# Shaping a minibinder against a Burkholderiales lysozyme

The target is a lysozyme from Burkholderiales, or possibly one domain of it. Lysozymes are enzymes that cleave the peptidoglycan of bacterial cell walls.

Target sequence: MKAALELLVSLIMRFEGCRLKAYRDVRGIWTIGWGETAGVKEGMVWTQAQADAVLRMRVSQFLLGVYKRAPMLWLEPPERAAACGSLAYNIGLGAFNASTVKRKTNSGEWELAANAFLLWNKSGGRVVNGLTLRRRRERGFYLSAGG

The starting minibinder, 94 residues long: MTEEKLKELMELLANSDLEKNPEEIASAFSGEPVERASYRVSGDSSTFRFHFRTKDGSKVLKFTRNSKSARLQIVKVSEDGELVKREEFELERR

This is the structural model for those sequences.
Amino acid sequence: MKAALELLVSLIMRFEGCRLKAYRDVRGIWTIGWGETAGVKEGMVWTQAQADAVLRMRVSQFLLGVYKRAPMLWLEPPERAAACGSLAYNIGLGAFNASTVKRKTNSGEWELAANAFLLWNKSGGRVVNGLTLRRRRERGFYLSAGG
Amino acid sequence: MTEEKLKELMELLANSDLEKNPEEIASAFSGEPVERASYRVSGDSSTFRFHFRTKDGSKVLKFTRNSKSARLQIVKVSEDGELVKREEFELERR
Repeated sequence: MKAALELLVSLIMRFEGCRLKAYRDVRGIWTIGWGETAGVKEGMVWTQAQADAVLRMRVSQFLLGVYKRAPMLWLEPPERAAACGSLAYNIGLGAFNASTVKRKTNSGEWELAANAFLLWNKSGGRVVNGLTLRRRRERGFYLSAGG
Repeated sequence: MTEEKLKELMELLANSDLEKNPEEIASAFSGEPVERASYRVSGDSSTFRFHFRTKDGSKVLKFTRNSKSARLQIVKVSEDGELVKREEFELERR
């Protein structure tokens, strides 16, 4: 889990940008730090240290949530777990659990699982170019270890 | 897992048509209904994977072989997704 955790932290820092003052994301949801939404309200302000600490706590929780739902990942390269974690961080563990990504990961169908990342490119019912690009990068990371 | 149990598993897998019925073979070995099983070949290497639920989590197995060796990896995973136990065995092939 340590290697997958560090990879996932790096992915989130690449995709989420860090904002120390609360803002609305493309979905209209109050967001702060490295993409945290839990309990975030207008006017909230964090330090960099708070943002980083919350990120590491959340990444660990999401990664365990991924392993709970896709335990086969414990025997796969850490890049696959990290890619699933990055997806779950963005769409939620509930959506991940219902996803073709989770199902195909659990059946060892890596290429089909990776392609299913591309389905998760909408916000508010509309395709968002930034999500499409993120899904493509996550897909590439998922496949980067082979297998 | 003991070396004796590892040899038993390897003989079962060597004598089984893993391409045809991976879930059926996994269930016969585990004695449990298997949630997922797969068999894949890549070059000289083949990999058989399965996992099944236990009363307190799940177990995942990965058996990889090529012309030189066979390797068995087993993990026990808790209900919360944590790695509880990892075992690995490797044998040279002849």

The site is a largely helical surface where the target exposes the nonpolar side chains of Pro71, Met72, Trp74 and Leu75. Around them lie Leu64, Lys68, Glu76 and a mostly polar stretch from Asn106 to Glu111. The binder lays a β-sheet across this surface.

All structures and outcomes here come from computation, and none from experiment. Each design is made from the running best and compared with it.

## The middle of the sheet

Does H51I cost us anything in binding to the target?

Prediction: No, it gains binding. The binder's His51, on strand 2, rests against the target's Pro71 and Met72. Isoleucine keeps these contacts and also reaches the target's Asn106. A branched hydrocarbon probably suits proline and methionine better than an imidazole does, since it has no polar nitrogens to shield from water. The H51I design becomes the running best.

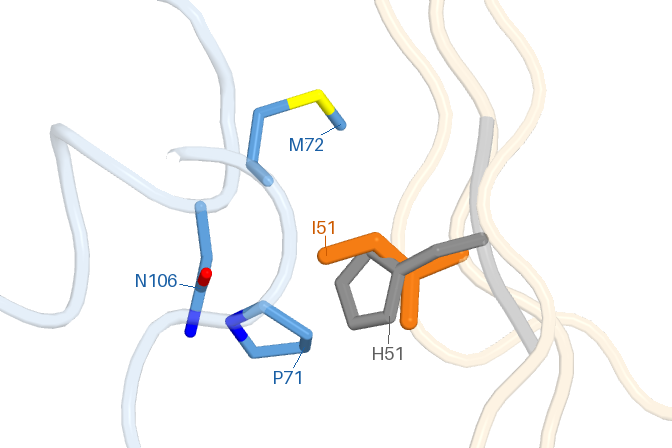
H51I beside the target's Pro71, Met72 and Asn106, with the old side chain in gray, the new one in orange and target residues in blue. Dashes in these pictures mark polar contacts in a single prediction; some don't hold up in repeat predictions, and the text doesn't count them.

## The loops and the rim

Should S67E be considered a gain-of-binding variant?

Prediction: No, binding is neutral. Position 67 lies in a binder loop, where neither serine nor glutamate makes lasting contact with the target. The added charge has no evident partner across the interface, and Ser67 stays.

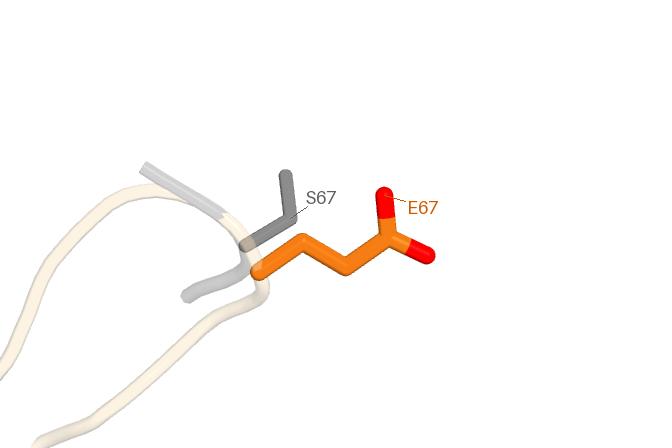
S67E, with no target residue near enough to be drawn.

Is the G31D/D80E variant a stronger binder than the running best?

Prediction: Yes, stronger. Both substitutions fall in binder loops. Position 31 stays clear of the target, and position 80 only grazes the target's Leu64 and Lys68, before and after. Elsewhere, the binder's Arg49 picks up a contact with the target's Gly108.

A longer acidic side chain near a lysine could be electrostatically helpful, and replacing glycine can stiffen a loop. But the contacts do not really explain the gain, and we cannot credit either substitution alone. Both are carried forward, making H51I/G31D/D80E the running best.

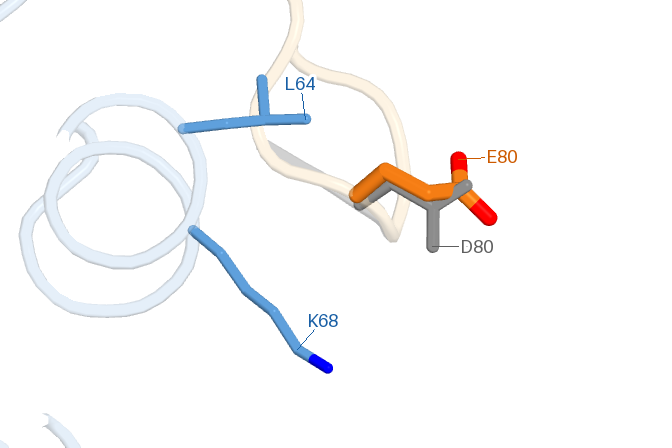
D80E with the target's Leu64 and Lys68.

## Strands 3 and 4 and their surroundings

Does the S58W/L83W variant bind the target more tightly than the running best?

Prediction: No; binding is weaker. On binder strand 3, Ser58 only brushes the target's Pro71, whereas tryptophan presses against both Pro71 and Lys68. In a binder loop, Leu83 lies against the target's Trp74, and tryptophan there gives up that contact.

The effects spread. The binder's Val75 now meets the target's Trp74, and its Glu79 and Glu80 engage the target's Lys68, the latter through a salt bridge. However, the binder's Lys62 and Gln73 lose their packing against the target's Leu75, and its Val77 leaves the target's Pro71. The bulky rings may shift the sheet off the nonpolar patch, though this design cannot tell us which is responsible. Neither is kept.

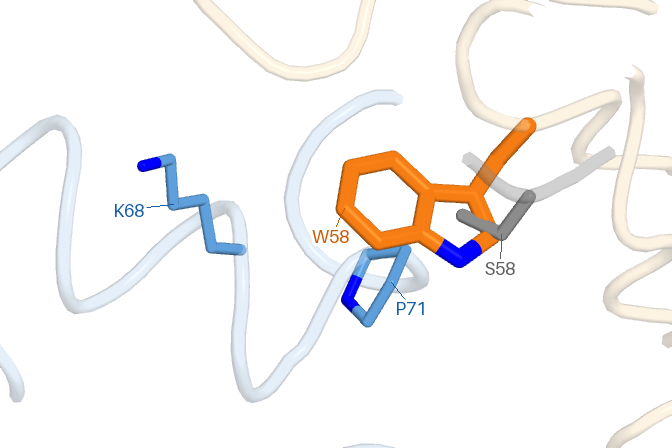
S58W with the target's Lys68 and Pro71.

Does the binder bind the target better with L61V?

Prediction: No, about the same. The binder's Leu61, on strand 3, is at the margin of the target's Met72 and Leu75, and the shorter valine skims only Leu75. Neighboring side chains on a strand point to opposite faces, so with the binder's Val60 facing the target, position 61 probably points mostly away. Leucine stays.

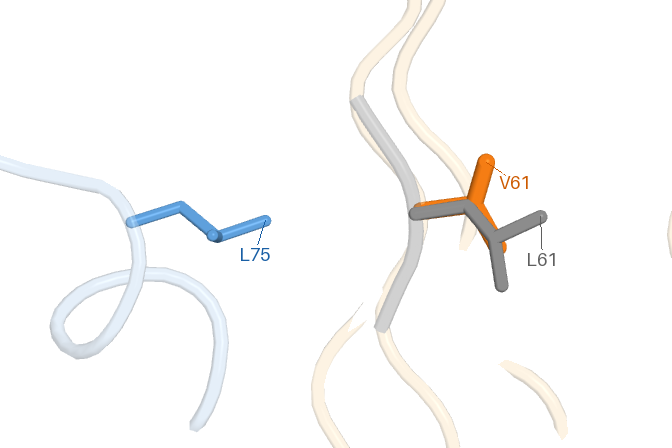
L61V with the target's Leu75.

Which better describes the V75A variant: a stronger binder than the running best, or a weaker one?

Prediction: Neither; it binds equivalently. The binder's Val75, on strand 4, sits against the target's Leu75, and alanine still reaches it. Other binder side chains also surround that leucine, which may be why valine's two methyl groups can be spared. The running best is unchanged.

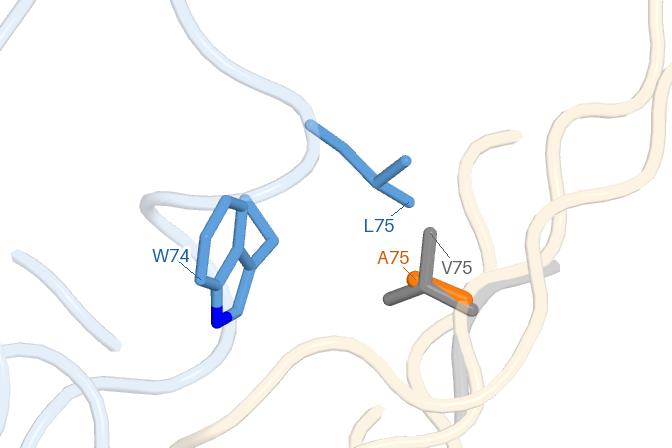
V75A with the target's Trp74 and Leu75.

Does L61V/V84L cost us anything in binding?

Prediction: No cost; binding holds. Val61 again makes only glancing contact with the target's Leu75. Binder position 84, on strand 5, does not engage the target as either valine or leucine. These conservative exchanges bring nothing new to the interface, and neither is carried forward.

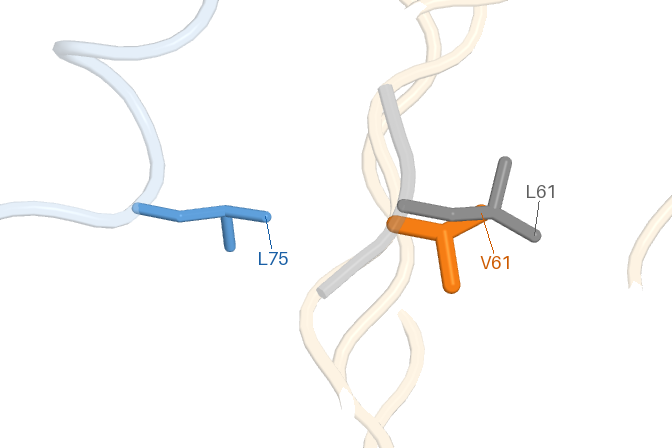
L61V, from the L61V/V84L design, with the target's Leu75.

Should L13A/L61V count as a gain-of-binding variant?

Prediction: No, binding is neutral. Position 13 belongs to the binder's first helix and is out of contact with the target before and after, while Val61 behaves as it did alone. The binder's Arg49 loses its contact with the target's Gly108, which suggests that this contact is worth little by itself. We keep the running best.

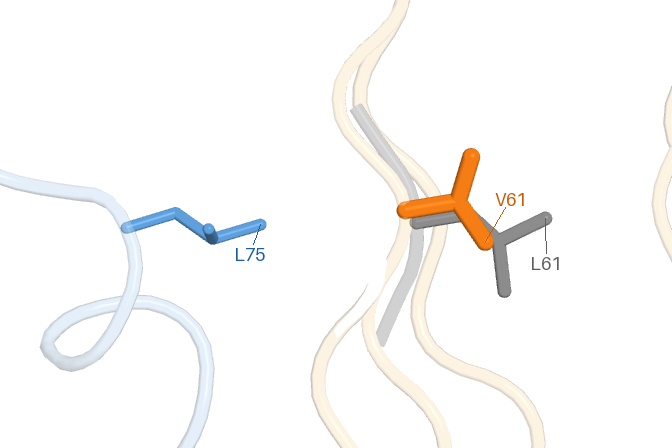
L61V, from the L13A/L61V design, with the target's Leu75.

Is the S58L variant a stronger binder than the running best?

Prediction: No, weaker. Leucine at this strand 3 position makes fuller contact with the target's Pro71 than serine does, but the binder's Val77 loses its own hold on that proline. The same loss appeared in the design containing Trp58. With a single substitution to examine, we can infer that a large side chain here crowds an existing contact. Ser58 stays.

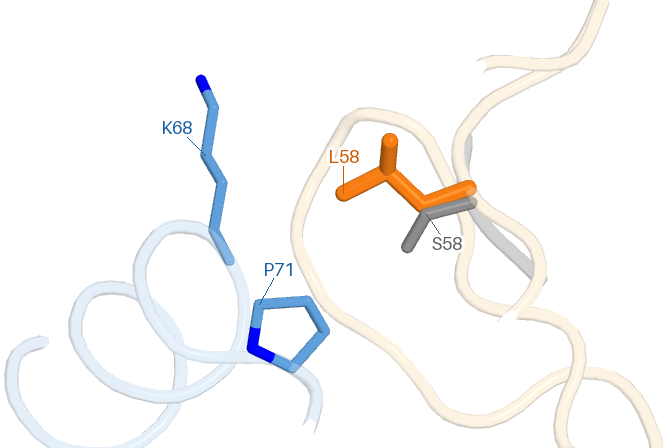
S58L with the target's Lys68 and Pro71.

With S58A, does the binder hold the target more tightly than the running best does?

Prediction: No, binding is essentially unchanged. Alanine also settles against the target's Pro71, and this time the binder's Val77 keeps its contact. That fits a limit on size at position 58, and suggests that serine's hydroxyl is dispensable. With no advantage predicted, alanine is not adopted.

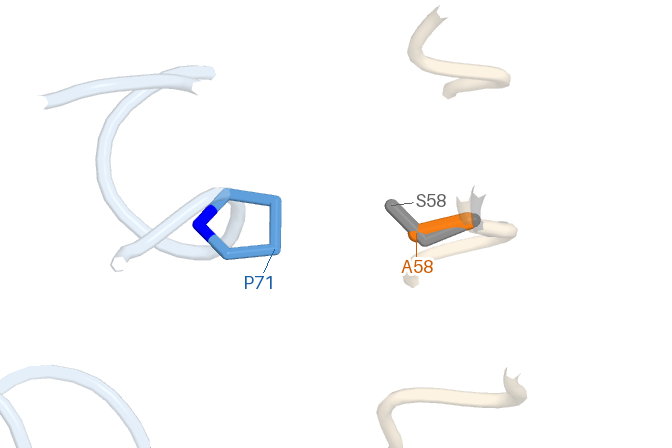
S58A with the target's Pro71.

## Strands 1 and 2

Does the binder bind the target better with S46E?

Prediction: No, about the same. Binder position 46, on strand 2, has no sustained contact with the target as serine or glutamate. Elsewhere the binder's Gln73 slips off the target's Leu75, apparently without consequence. The substitution is left behind.

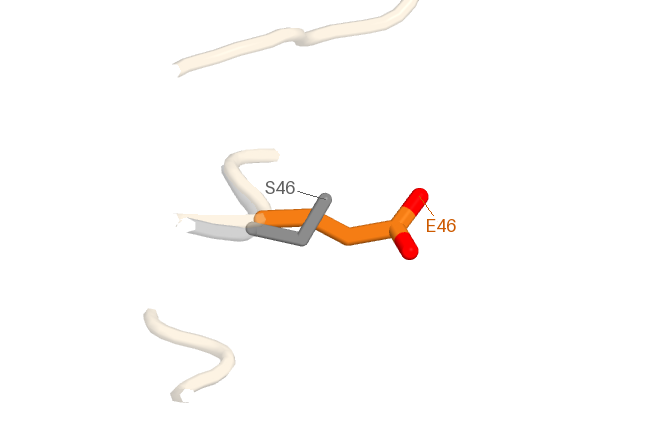
S46E, with no target residue within drawing range.

Which better describes R36H/L83I: a stronger binder than the running best, or a weaker one?

Prediction: A weaker one. On binder strand 1, Arg36 lies along the target's Asn106 and Ser107. Histidine keeps those contacts and adds a hydrogen bond to the Asn106 backbone. In the binder loop, Ile83 meets the target's Trp74, as leucine did.

The losses are elsewhere. In the running best, the binder's Ser38 and Arg40 hydrogen-bond to the backbone of the target's Ser107 and Gly108, respectively. Those bonds disappear, along with the salt bridge from the binder's Arg49 to the target's Glu76. Arg40 gains a salt bridge to the target's Glu109, but the rearranged polar network seems to be a poor trade. We cannot assign the loss to either substitution, and both are dropped.

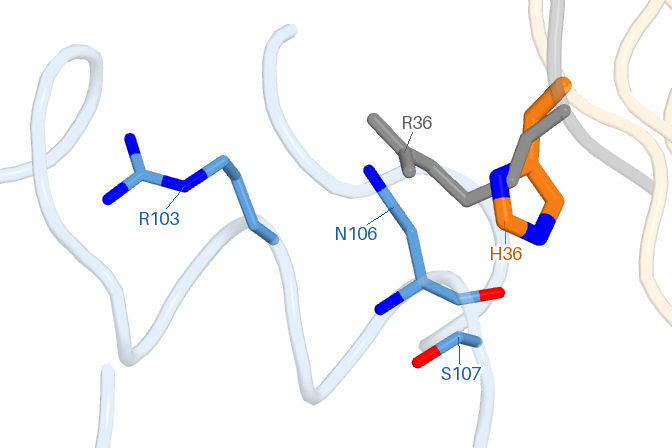
R36H with the target's Arg103, Asn106 and Ser107.

Does R36N cost us anything in binding to the target?

Prediction: No cost; binding holds. The shorter, uncharged asparagine is only just in reach of the target's Asn106 and Ser107, but the neighboring hydrogen bonds survive. Arginine's length and charge therefore seem unnecessary here, so their removal alone is unlikely to explain the R36H/L83I result. Arg36 remains in the running best.

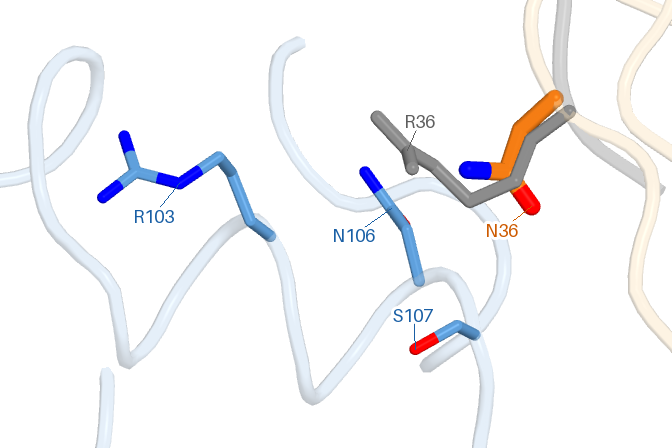
R36N with the target's Arg103, Asn106 and Ser107.

Should S45T be considered a gain-of-binding variant?

Prediction: No, binding is neutral. Threonine generally suits a β-strand, but this position on binder strand 2 stays apart from the target with either residue. The extra methyl group has nothing there to meet, and serine is retained.

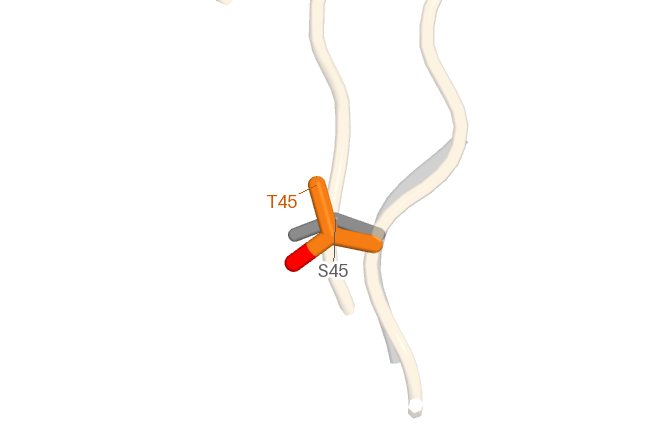
S45T, with no target residue close enough to show.

## Around the target's Leu75, Leu64 and Met72

Is the Q73E variant a stronger binder than the running best?

Prediction: No, equivalent. The binder's Gln73, on strand 4, leans on the target's Leu75, while glutamate makes only slight contact. A charged group may prefer water to a leucine surface. As with S46E, loosening this contact seems to matter little, and the running best stands.

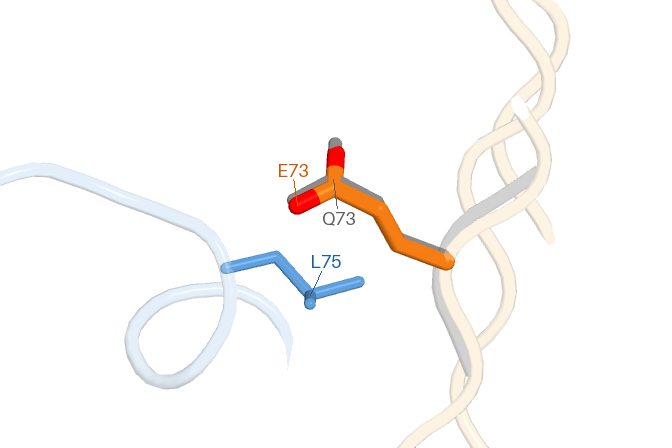
Q73E with the target's Leu75.

Does the S58T/E82R variant bind the target more tightly than the running best?

Prediction: No, binding is essentially unchanged. On binder strand 3, threonine fits against the target's Pro71 without dislodging the binder's Val77, consistent with a small side chain being acceptable there. In the loop, the binder's Arg82 rests on the target's Leu64, just as glutamate did. That contact probably uses the hydrocarbon stem the two residues share, which would explain why reversing the charge is tolerated in this pair. Neither substitution is kept.

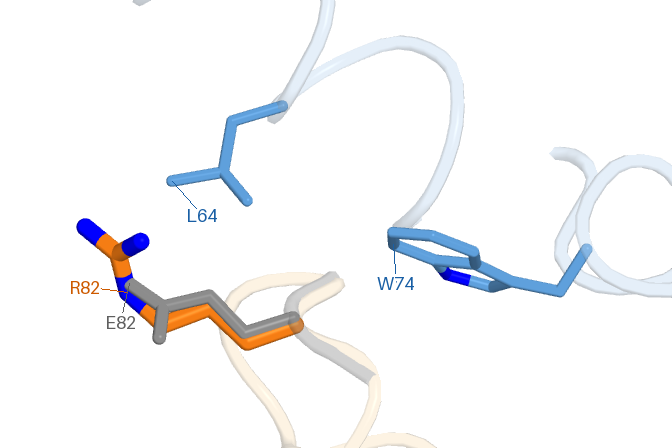
E82R with the target's Leu64 and Trp74.

Does the binder bind the target better with R49F/L61V?

Prediction: No, about the same. On binder strand 2, Arg49 lies against the target's Met72, Gly108 and Trp110 and forms a salt bridge with Glu76. Phenylalanine cannot make the bridge, but it keeps the other contacts and adds the target's Ser107. Val61 again skims the target's Leu75, and the binder's Val75 gains contact with the target's Trp74. Since L61V is predicted to be neutral alone, the added packing plausibly offsets the lost charge pair. The running best is retained.

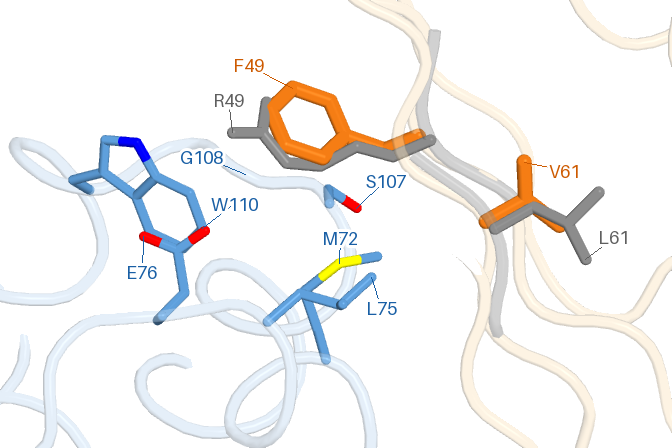
R49F/L61V with the target's Met72, Leu75, Glu76, Ser107, Gly108 and Trp110.

## What this target asks of a binder

The best design overall is H51I/G31D/D80E. It is predicted to bind far better than the starting design, and its interface is modelled with confidence.

Final sequence: MTEEKLKELMELLANSDLEKNPEEIASAFSDEPVERASYRVSGDSSTFRFIFRTKDGSKVLKFTRNSKSARLQIVKVSEEGELVKREEFELERR

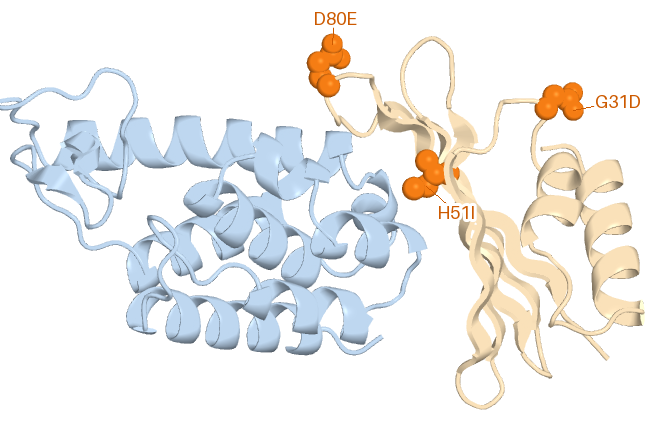
The final complex, with the target in pale blue, the binder in pale orange and the side chains that differ from the start as orange spheres.

The predictions favor a nonpolar center over the target's Pro71, Met72, Trp74 and Leu75. The binder supplies it with Ile51, Val60, Val75, Val77 and Leu83. Isoleucine in place of histidine at 51 is the only improvement traced to a single substitution, while position 75 can shrink to alanine. Asp31 and Glu80 are favored as a pair, for reasons that remain unclear.

Around that center, the modelled interface relies on polar side chains that reach the target's backbone: the binder's Ser38 to Ser107, Arg40 to Gly108, and Arg86 to Trp74. The backbone of the binder's Gly81 also bonds to Trp74, and its Arg49 and Lys62 pair with the target's Glu76. These partners are sensible to preserve, although only Arg49 is replaced directly, and it can give way to an aromatic ring that covers the same surface.

The predictions favor a small residue at binder position 58, such as serine, alanine or threonine, and argue against bulk there. They also counsel caution at 83, where both replacements occur in designs predicted to be weaker, though neither is tested alone. Above all, avoid adding a contact at the expense of the packing on the target's Pro71 or the hydrogen bonds along its Ser107 and Gly108.